# Mutating a minibinder against an EthD family reductase

The target is an EthD family reductase from Candidatus Rokubacteria bacterium.

Target sequence: MVKLVAMYGMPRDPRHFDRYYRDVHVPLARKIPDLRRFTIHKVVGSPQEGESPYYCLTEVYWDDLPTAHKALASPGGRASYNDVPNYATGGVTFVFAEVEDIPLSAGAPLRGGRRPRTAKARTAASRAAKPRTRSDATRRRSTKRSRPSRA

Starting binder sequence: SELEELEKKKKELEEKEEKALEELEEIEDLEEAKEFLKEKRKELHKEYGVEIFEFLIAYSENKEEALEPLDTLYRMALNKIESKIEKVKKKQ

All structures and binding outcomes here are computational estimates, not measurements.

## R75V + E86H

Problem: If R75V + E86H were built, would it bind better than its parent, the starting design?

Solution: Probably not; it is predicted to fall far short. Binder Val75 still rests on target Pro85 but loses arginine's hydrogen bond to target Asn86. Binder His86 settles against target Arg12, and the binder shifts. The lost bond is a plausible cause, though neither mutation is tested alone. The parent stays.

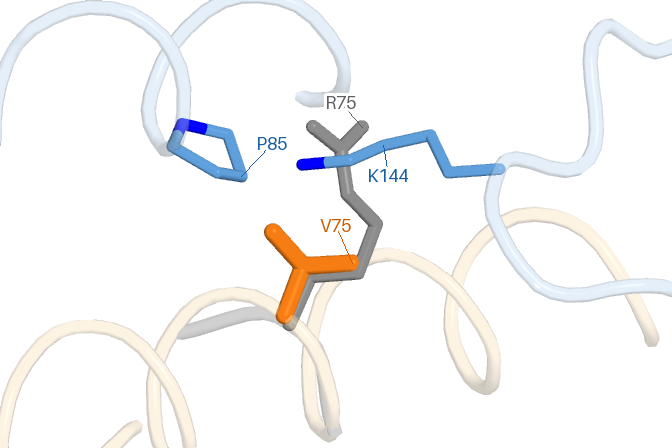
R75V near target Pro85 and Lys144, with the old side chain gray, the new one orange and target residues blue. Each close-up shows one of several predicted models, with close polar atoms joined by dashes; the text follows the consensus of the predictions, so the two can differ.

## L56V + Y59L

Problem: Is it true that L56V + Y59L would leave binding unaffected?

Solution: Yes, predicted binding is essentially unaffected. Binder Val56 lies against target Ala73 and Arg78, giving up the Tyr81 contact and the hydrogen bond to Arg78. Binder Leu59 keeps target Ala73 but loses Lys70. Smaller hydrophobic side chains seem adequate here, but the parent stays.

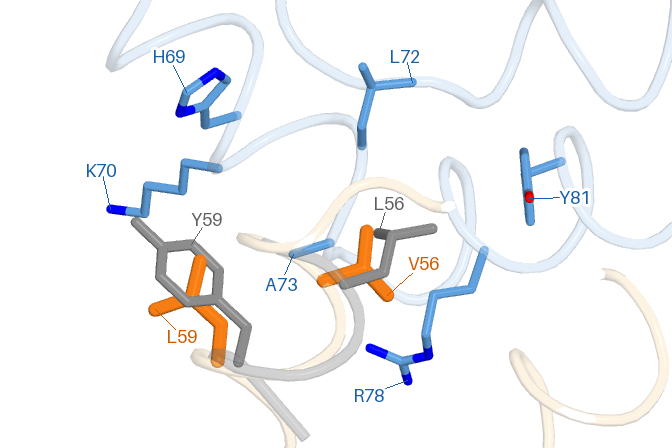
L56V + Y59L near target Lys70, Ala73, Arg78 and Tyr81.

## I52V + T72I

Problem: I52V + T72I and the parent bind about equally. True or false?

Solution: True, as modelled. Binder Val52 draws closer to target Tyr81, while binder Ile72 keeps threonine's packing but cannot hydrogen-bond to target Asn82. As the binder shifts, its Glu65 and Glu68 form salt bridges with target Arg78, which may compensate. Neither mutation is kept.

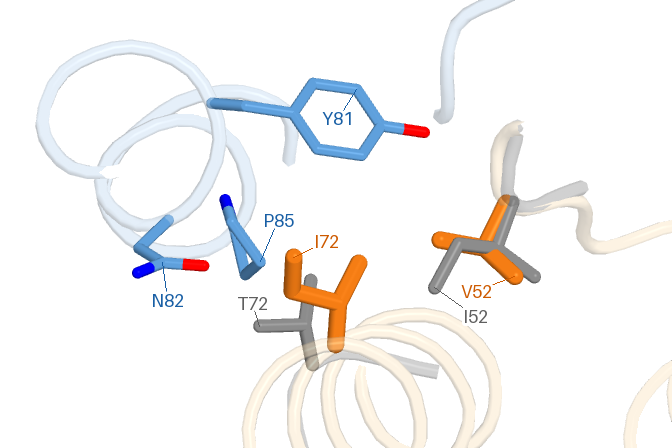
I52V + T72I near target Tyr81, Asn82 and Pro85.

## S60N + R75E

Problem: Would S60N + R75E, once made, beat the parent?

Solution: Probably not; weaker binding is predicted. Binder Asn60 loses serine's faint contact with target Arg78. Binder Glu75 stays on target Pro85 without bonding to Asn86, and the binder moves. That missing bond is again a suspect, and both mutations are dropped.

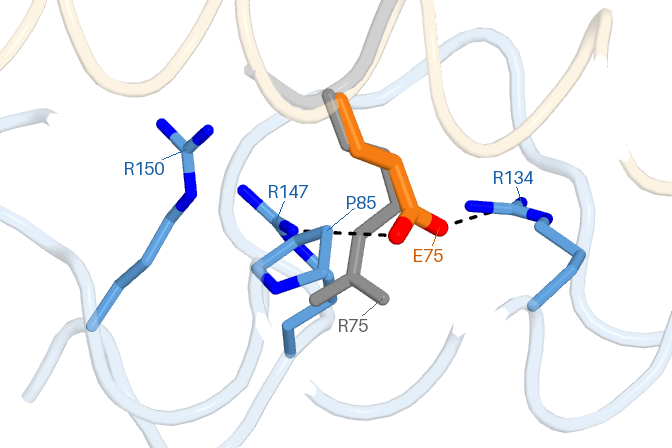
R75E near target Pro85, Arg134, Arg147 and Arg150.

## F53M + Y59L

Problem: Would binding be unchanged by F53M + Y59L?

Solution: No, it is expected to drop. In a shifted pose, binder Met53 keeps target Leu4, Tyr81 and Phe94 and adds Leu72, while binder Leu59 loses target Lys70. Since Y59L is tolerated alongside L56V, the likelier cost is trading a rigid ring for a flexible chain in this hydrophobic patch. The parent stays.

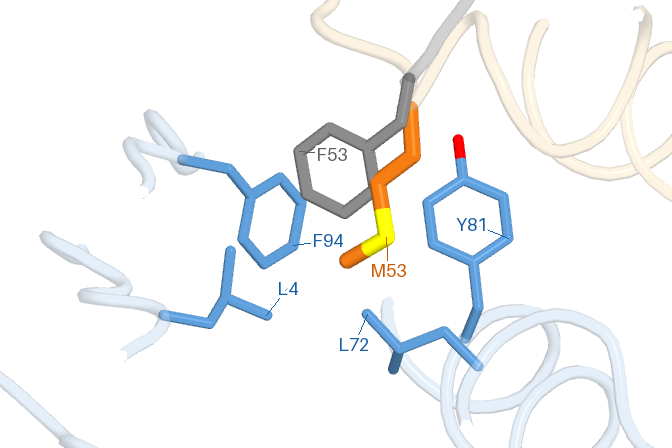
F53M among target Leu4, Leu72, Tyr81 and Phe94.

## P69M

Problem: P69M binds about as well as the parent. True or false?

Solution: False; it is predicted to bind better and becomes the parent. Binder Pro69 only grazes target Arg78 and Asn82, and methionine adds just a light touch on target Tyr81. Elsewhere, binder Glu65 gains a salt bridge with target Arg78 and binder Leu56 reaches target Leu72, though binder Glu68 loses its bond to target Asn82. The benefit may be indirect: proline lacks a backbone amide hydrogen, and replacing it could let the helix settle.

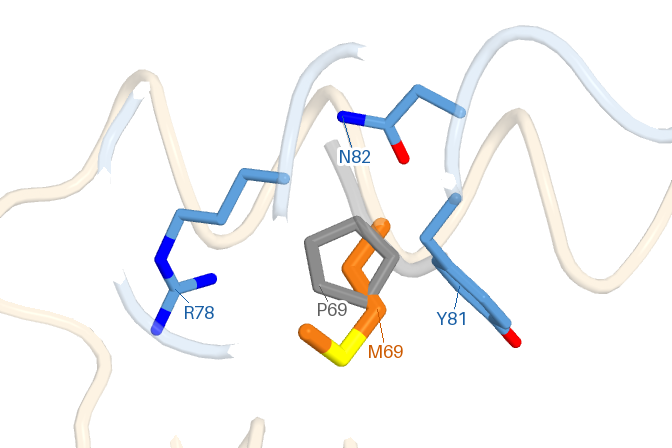
P69M near target Arg78, Tyr81 and Asn82.

## N79T

Problem: Assuming N79T were built, would it outdo this parent?

Solution: Probably not; its computed binding is weaker. Binder Asn79 hydrogen-bonds to the target backbone at Pro85 and Ala88, whereas threonine merely leans on target Pro85 and Thr89. Its shorter side chain apparently cannot stand in for the amide, so asparagine stays.

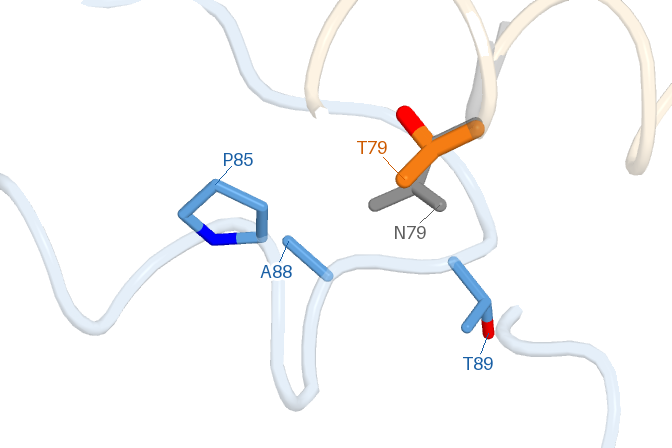
N79T near target Pro85, Ala88 and Thr89.

## E65Y + E68N

Problem: Is it true that E65Y + E68N would make no difference to binding?

Solution: No, predicted binding falls. Binder Tyr65 still lies against target Arg78 but has no charge for the salt bridge. Binder position 68 only brushes target Asn82, before and after. The lost charge pair is the likelier explanation, and the parent stays.

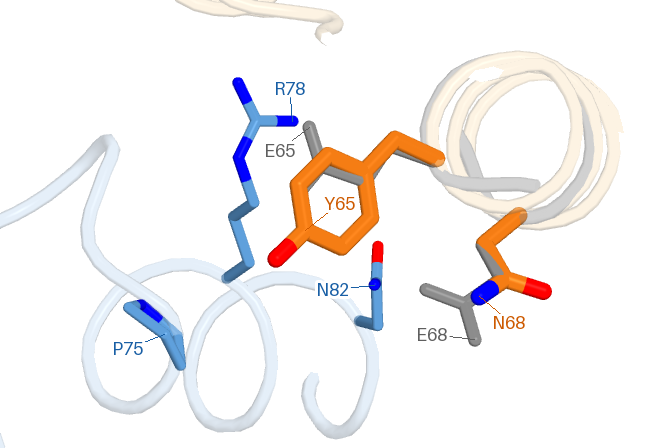
E65Y + E68N near target Pro75, Arg78 and Asn82.

## F55V + S83N

Problem: F55V + S83N roughly matches the parent in binding. True or false?

Solution: False; it is predicted to bind worse and is set aside. Binder Phe55 spans target His69, Leu72 and Phe96, of which valine reaches only His69. Binder Leu56 also loses target Leu72 and Ala73. Binder Asn83, like serine, only skims the target's loops, so thinner hydrophobic packing probably explains the decline.

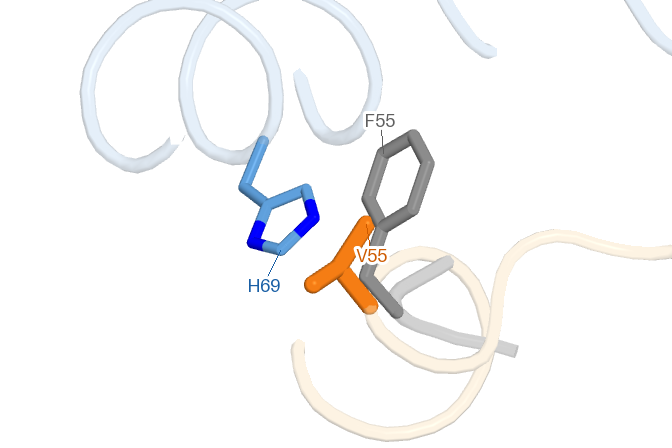
F55V beside target His69.

## L56Y + N79T

Problem: If made, would L56Y + N79T bind more tightly than the parent?

Solution: Probably not; it is expected to fall short. Binder Tyr56 keeps target Leu72, Ala73 and Tyr81, with packing replacing the hydrogen bond to Arg78. Binder Thr79 again loses the bonds to the target backbone. N79T is unfavorable alone, so tyrosine's effect is unclear. Neither is kept.

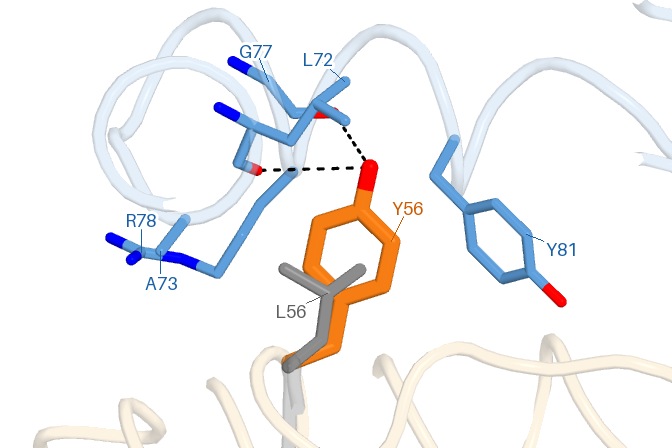
L56Y near target Leu72, Ala73, Arg78 and Tyr81.

## R75I

Problem: Would R75I leave binding as it is?

Solution: No, predicted binding drops sharply. Binder Ile75 touches target Pro85 but loses the hydrogen bond to Asn86, and binder Asn79 loses its bond to target Ala88. A new bond from binder Ser83 to the backbone of target Thr89 does not make up the loss. This single mutation suggests that arginine's long reach and polar tip matter greatly. Arginine stays.

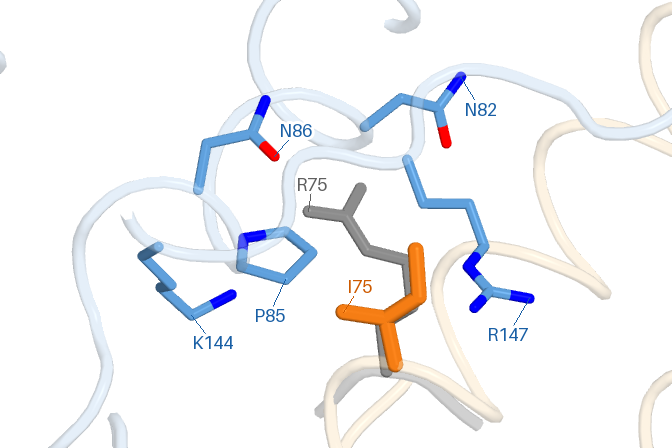
R75I near target Asn82, Pro85 and Asn86.

## M76W

Problem: M76W and the parent bind about equally. True or false?

Solution: False; modelled binding is weaker. Binder Trp76 keeps target Val84 and Pro85 and adds Ala88 and Val92, but leaves Tyr81. Binder Asn79 also loses its bond to target Ala88. The bulky ring may fit this site less well than flexible methionine, which is retained.

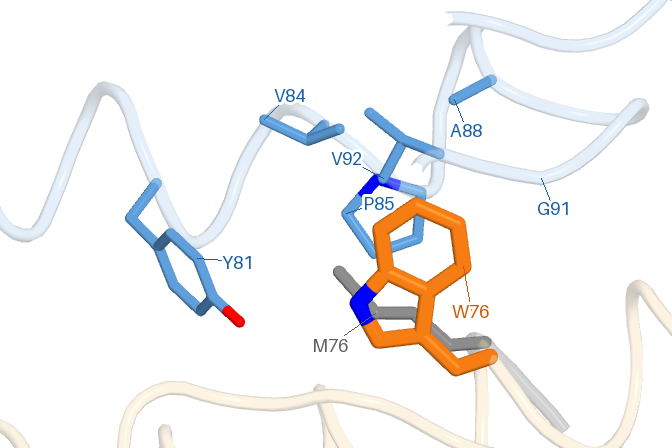
M76W among target Tyr81, Val84, Pro85, Ala88 and Val92.

## G49N + I52L

Problem: Assuming G49N + I52L were built, would it beat the parent?

Solution: Most likely, yes; it is predicted to bind better and becomes the parent. Binder position 49 has no lasting target contact either way, and binder Leu52 rests on target Tyr81 as isoleucine does. That tyrosine regains a hydrogen bond with the backbone of binder Glu51 but loses touch with binder Phe53. These contacts do not clearly explain the gain, and neither mutation can be credited alone.

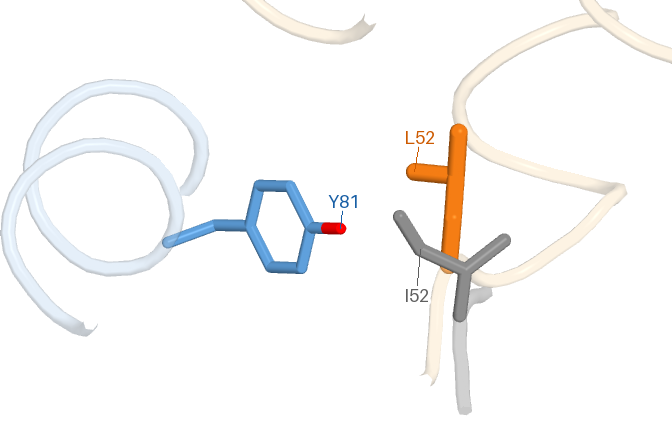
I52L beside target Tyr81.

## T72M + R75Y

Problem: Is it true that T72M + R75Y would leave binding unaffected?

Solution: No, a large drop is predicted. In the parent, binder Thr72 and Arg75 hydrogen-bond to target Asn82 and Asn86, respectively. The new design cannot be placed reliably on the target, so its contacts are unknown. The result fits the other arginine replacements, though T72M may contribute. The parent stays.

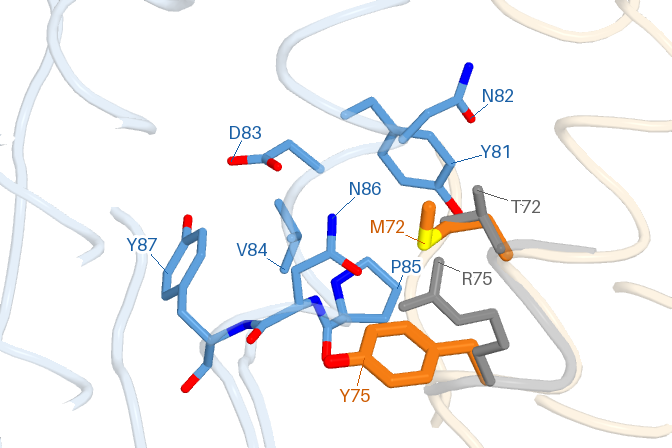
T72M + R75Y overlaid on the parent's pose, near target Tyr81, Asn82, Pro85 and Asn86.

## F55M

Problem: F55M binds about as well as the parent. True or false?

Solution: True; they are predicted to be about even. Although the binder shifts, its Met55 keeps target His69, Leu72 and Phe96 and adds Ala73. Taken with the valine design, this suggests that hydrophobic reach matters more here than a ring. The parent keeps phenylalanine.

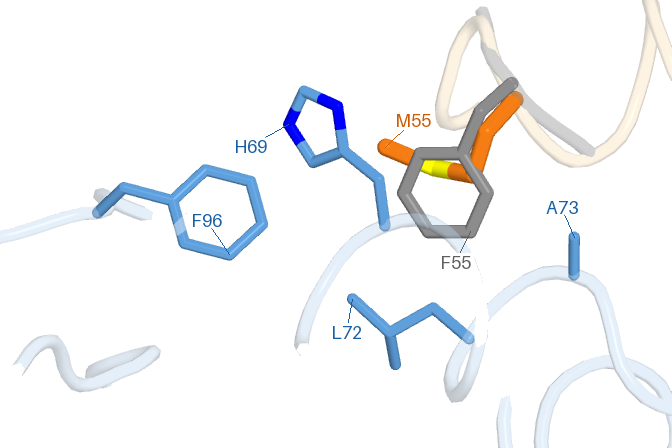
F55M near target His69, Leu72, Ala73 and Phe96.

## A66L + S83N

Problem: Would A66L + S83N, once built, outperform the parent?

Solution: Most likely, yes; predicted binding improves, and both mutations are kept. Where binder Ser83 hardly reaches the target, asparagine hydrogen-bonds to target Arg12 and the backbone of Thr89. Binder Ser60 gains a bond to target Arg78, while binder Asn79 loses its bond to target Ala88. Binder position 66 makes no stable target contact before or after. Still, S83N forms no such bonds alongside F55V, so its effect seems to depend on context, and A66L may help indirectly.

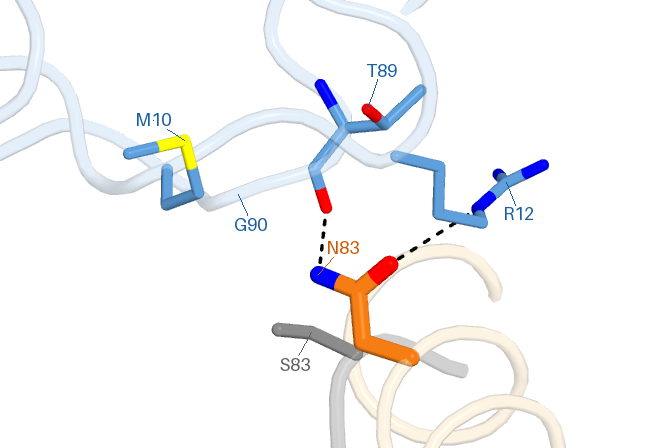
S83N near target Met10, Arg12, Thr89 and Gly90.

## E51D + E82D

Problem: Would binding be unchanged by E51D + E82D?

Solution: No, it is predicted to weaken. Binder Glu51 touches target Thr93 and hydrogen-bonds to target Tyr81 and the backbone of Phe94, whereas aspartate only grazes that tyrosine. Binder position 82 remains at the fringe of target Arg12. Charge is conserved, so shorter reach at binder position 51 is the likely cause. The parent stays.

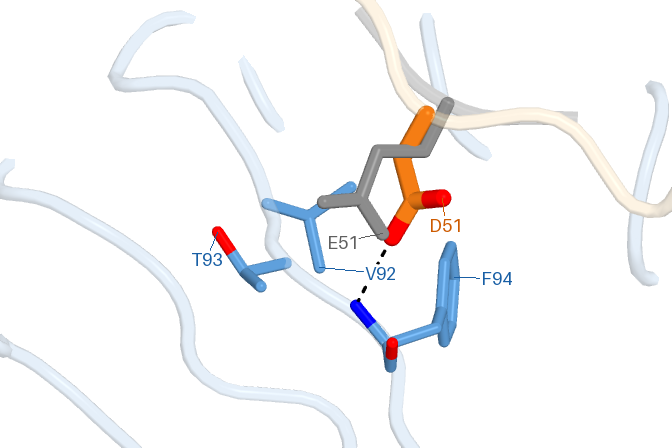
E51D near target Val92, Thr93 and Phe94.

## G49N + I52L + A66L + P69M + S83N

The best design carries these mutations and is predicted to bind far better than the start, with a confidently modelled interface.

Final binder sequence: SELEELEKKKKELEEKEEKALEELEEIEDLEEAKEFLKEKRKELHKEYNVELFEFLIAYSENKEELLEMLDTLYRMALNKIENKIEKVKKKQ

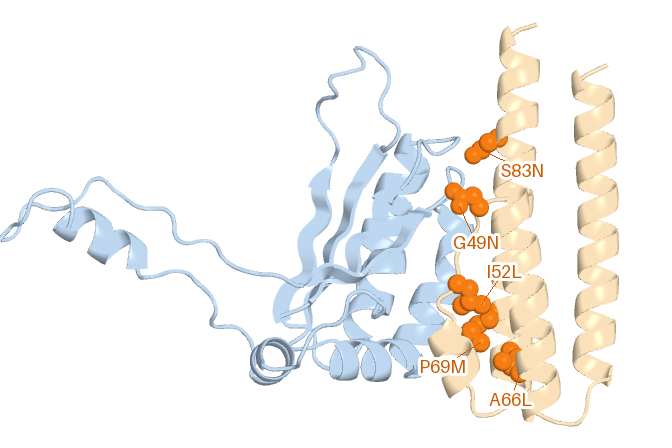
The final complex, with the target pale blue, the binder pale orange and side chains that differ from the start as orange spheres.

## What this target wants from a binder

The predictions favor long or amide-bearing polar side chains along the binder's fourth helix. Binder Arg75, reaching target Asn86, is the clearest case, since every design replacing it fares worse. They also favor binder Asn79 for bonding to the target backbone and, less certainly, binder Asn83 near target Arg12 and binder Glu65 opposite target Arg78. In the binder's loop, Glu51 appears to need its full length to reach the backbone of target Phe94.

For hydrophobic contact, the predictions favor binder Phe53 against target Leu4 and Phe94, phenylalanine or methionine at binder position 55 across target His69, Leu72 and Phe96, and binder Met76 against target Tyr81, Val84 and Pro85. Methionine is preferred to proline at binder position 69, and binder Asn49 and Leu52 are favored as a pair. Binder positions 56, 59 and 72 appear to tolerate modest changes.

The changes to avoid, as modelled, are those that remove the arginine, shorten side chains that reach the target backbone, neutralize binder Glu65, take the ring from binder position 53, shrink position 55 to valine or put tryptophan at position 76.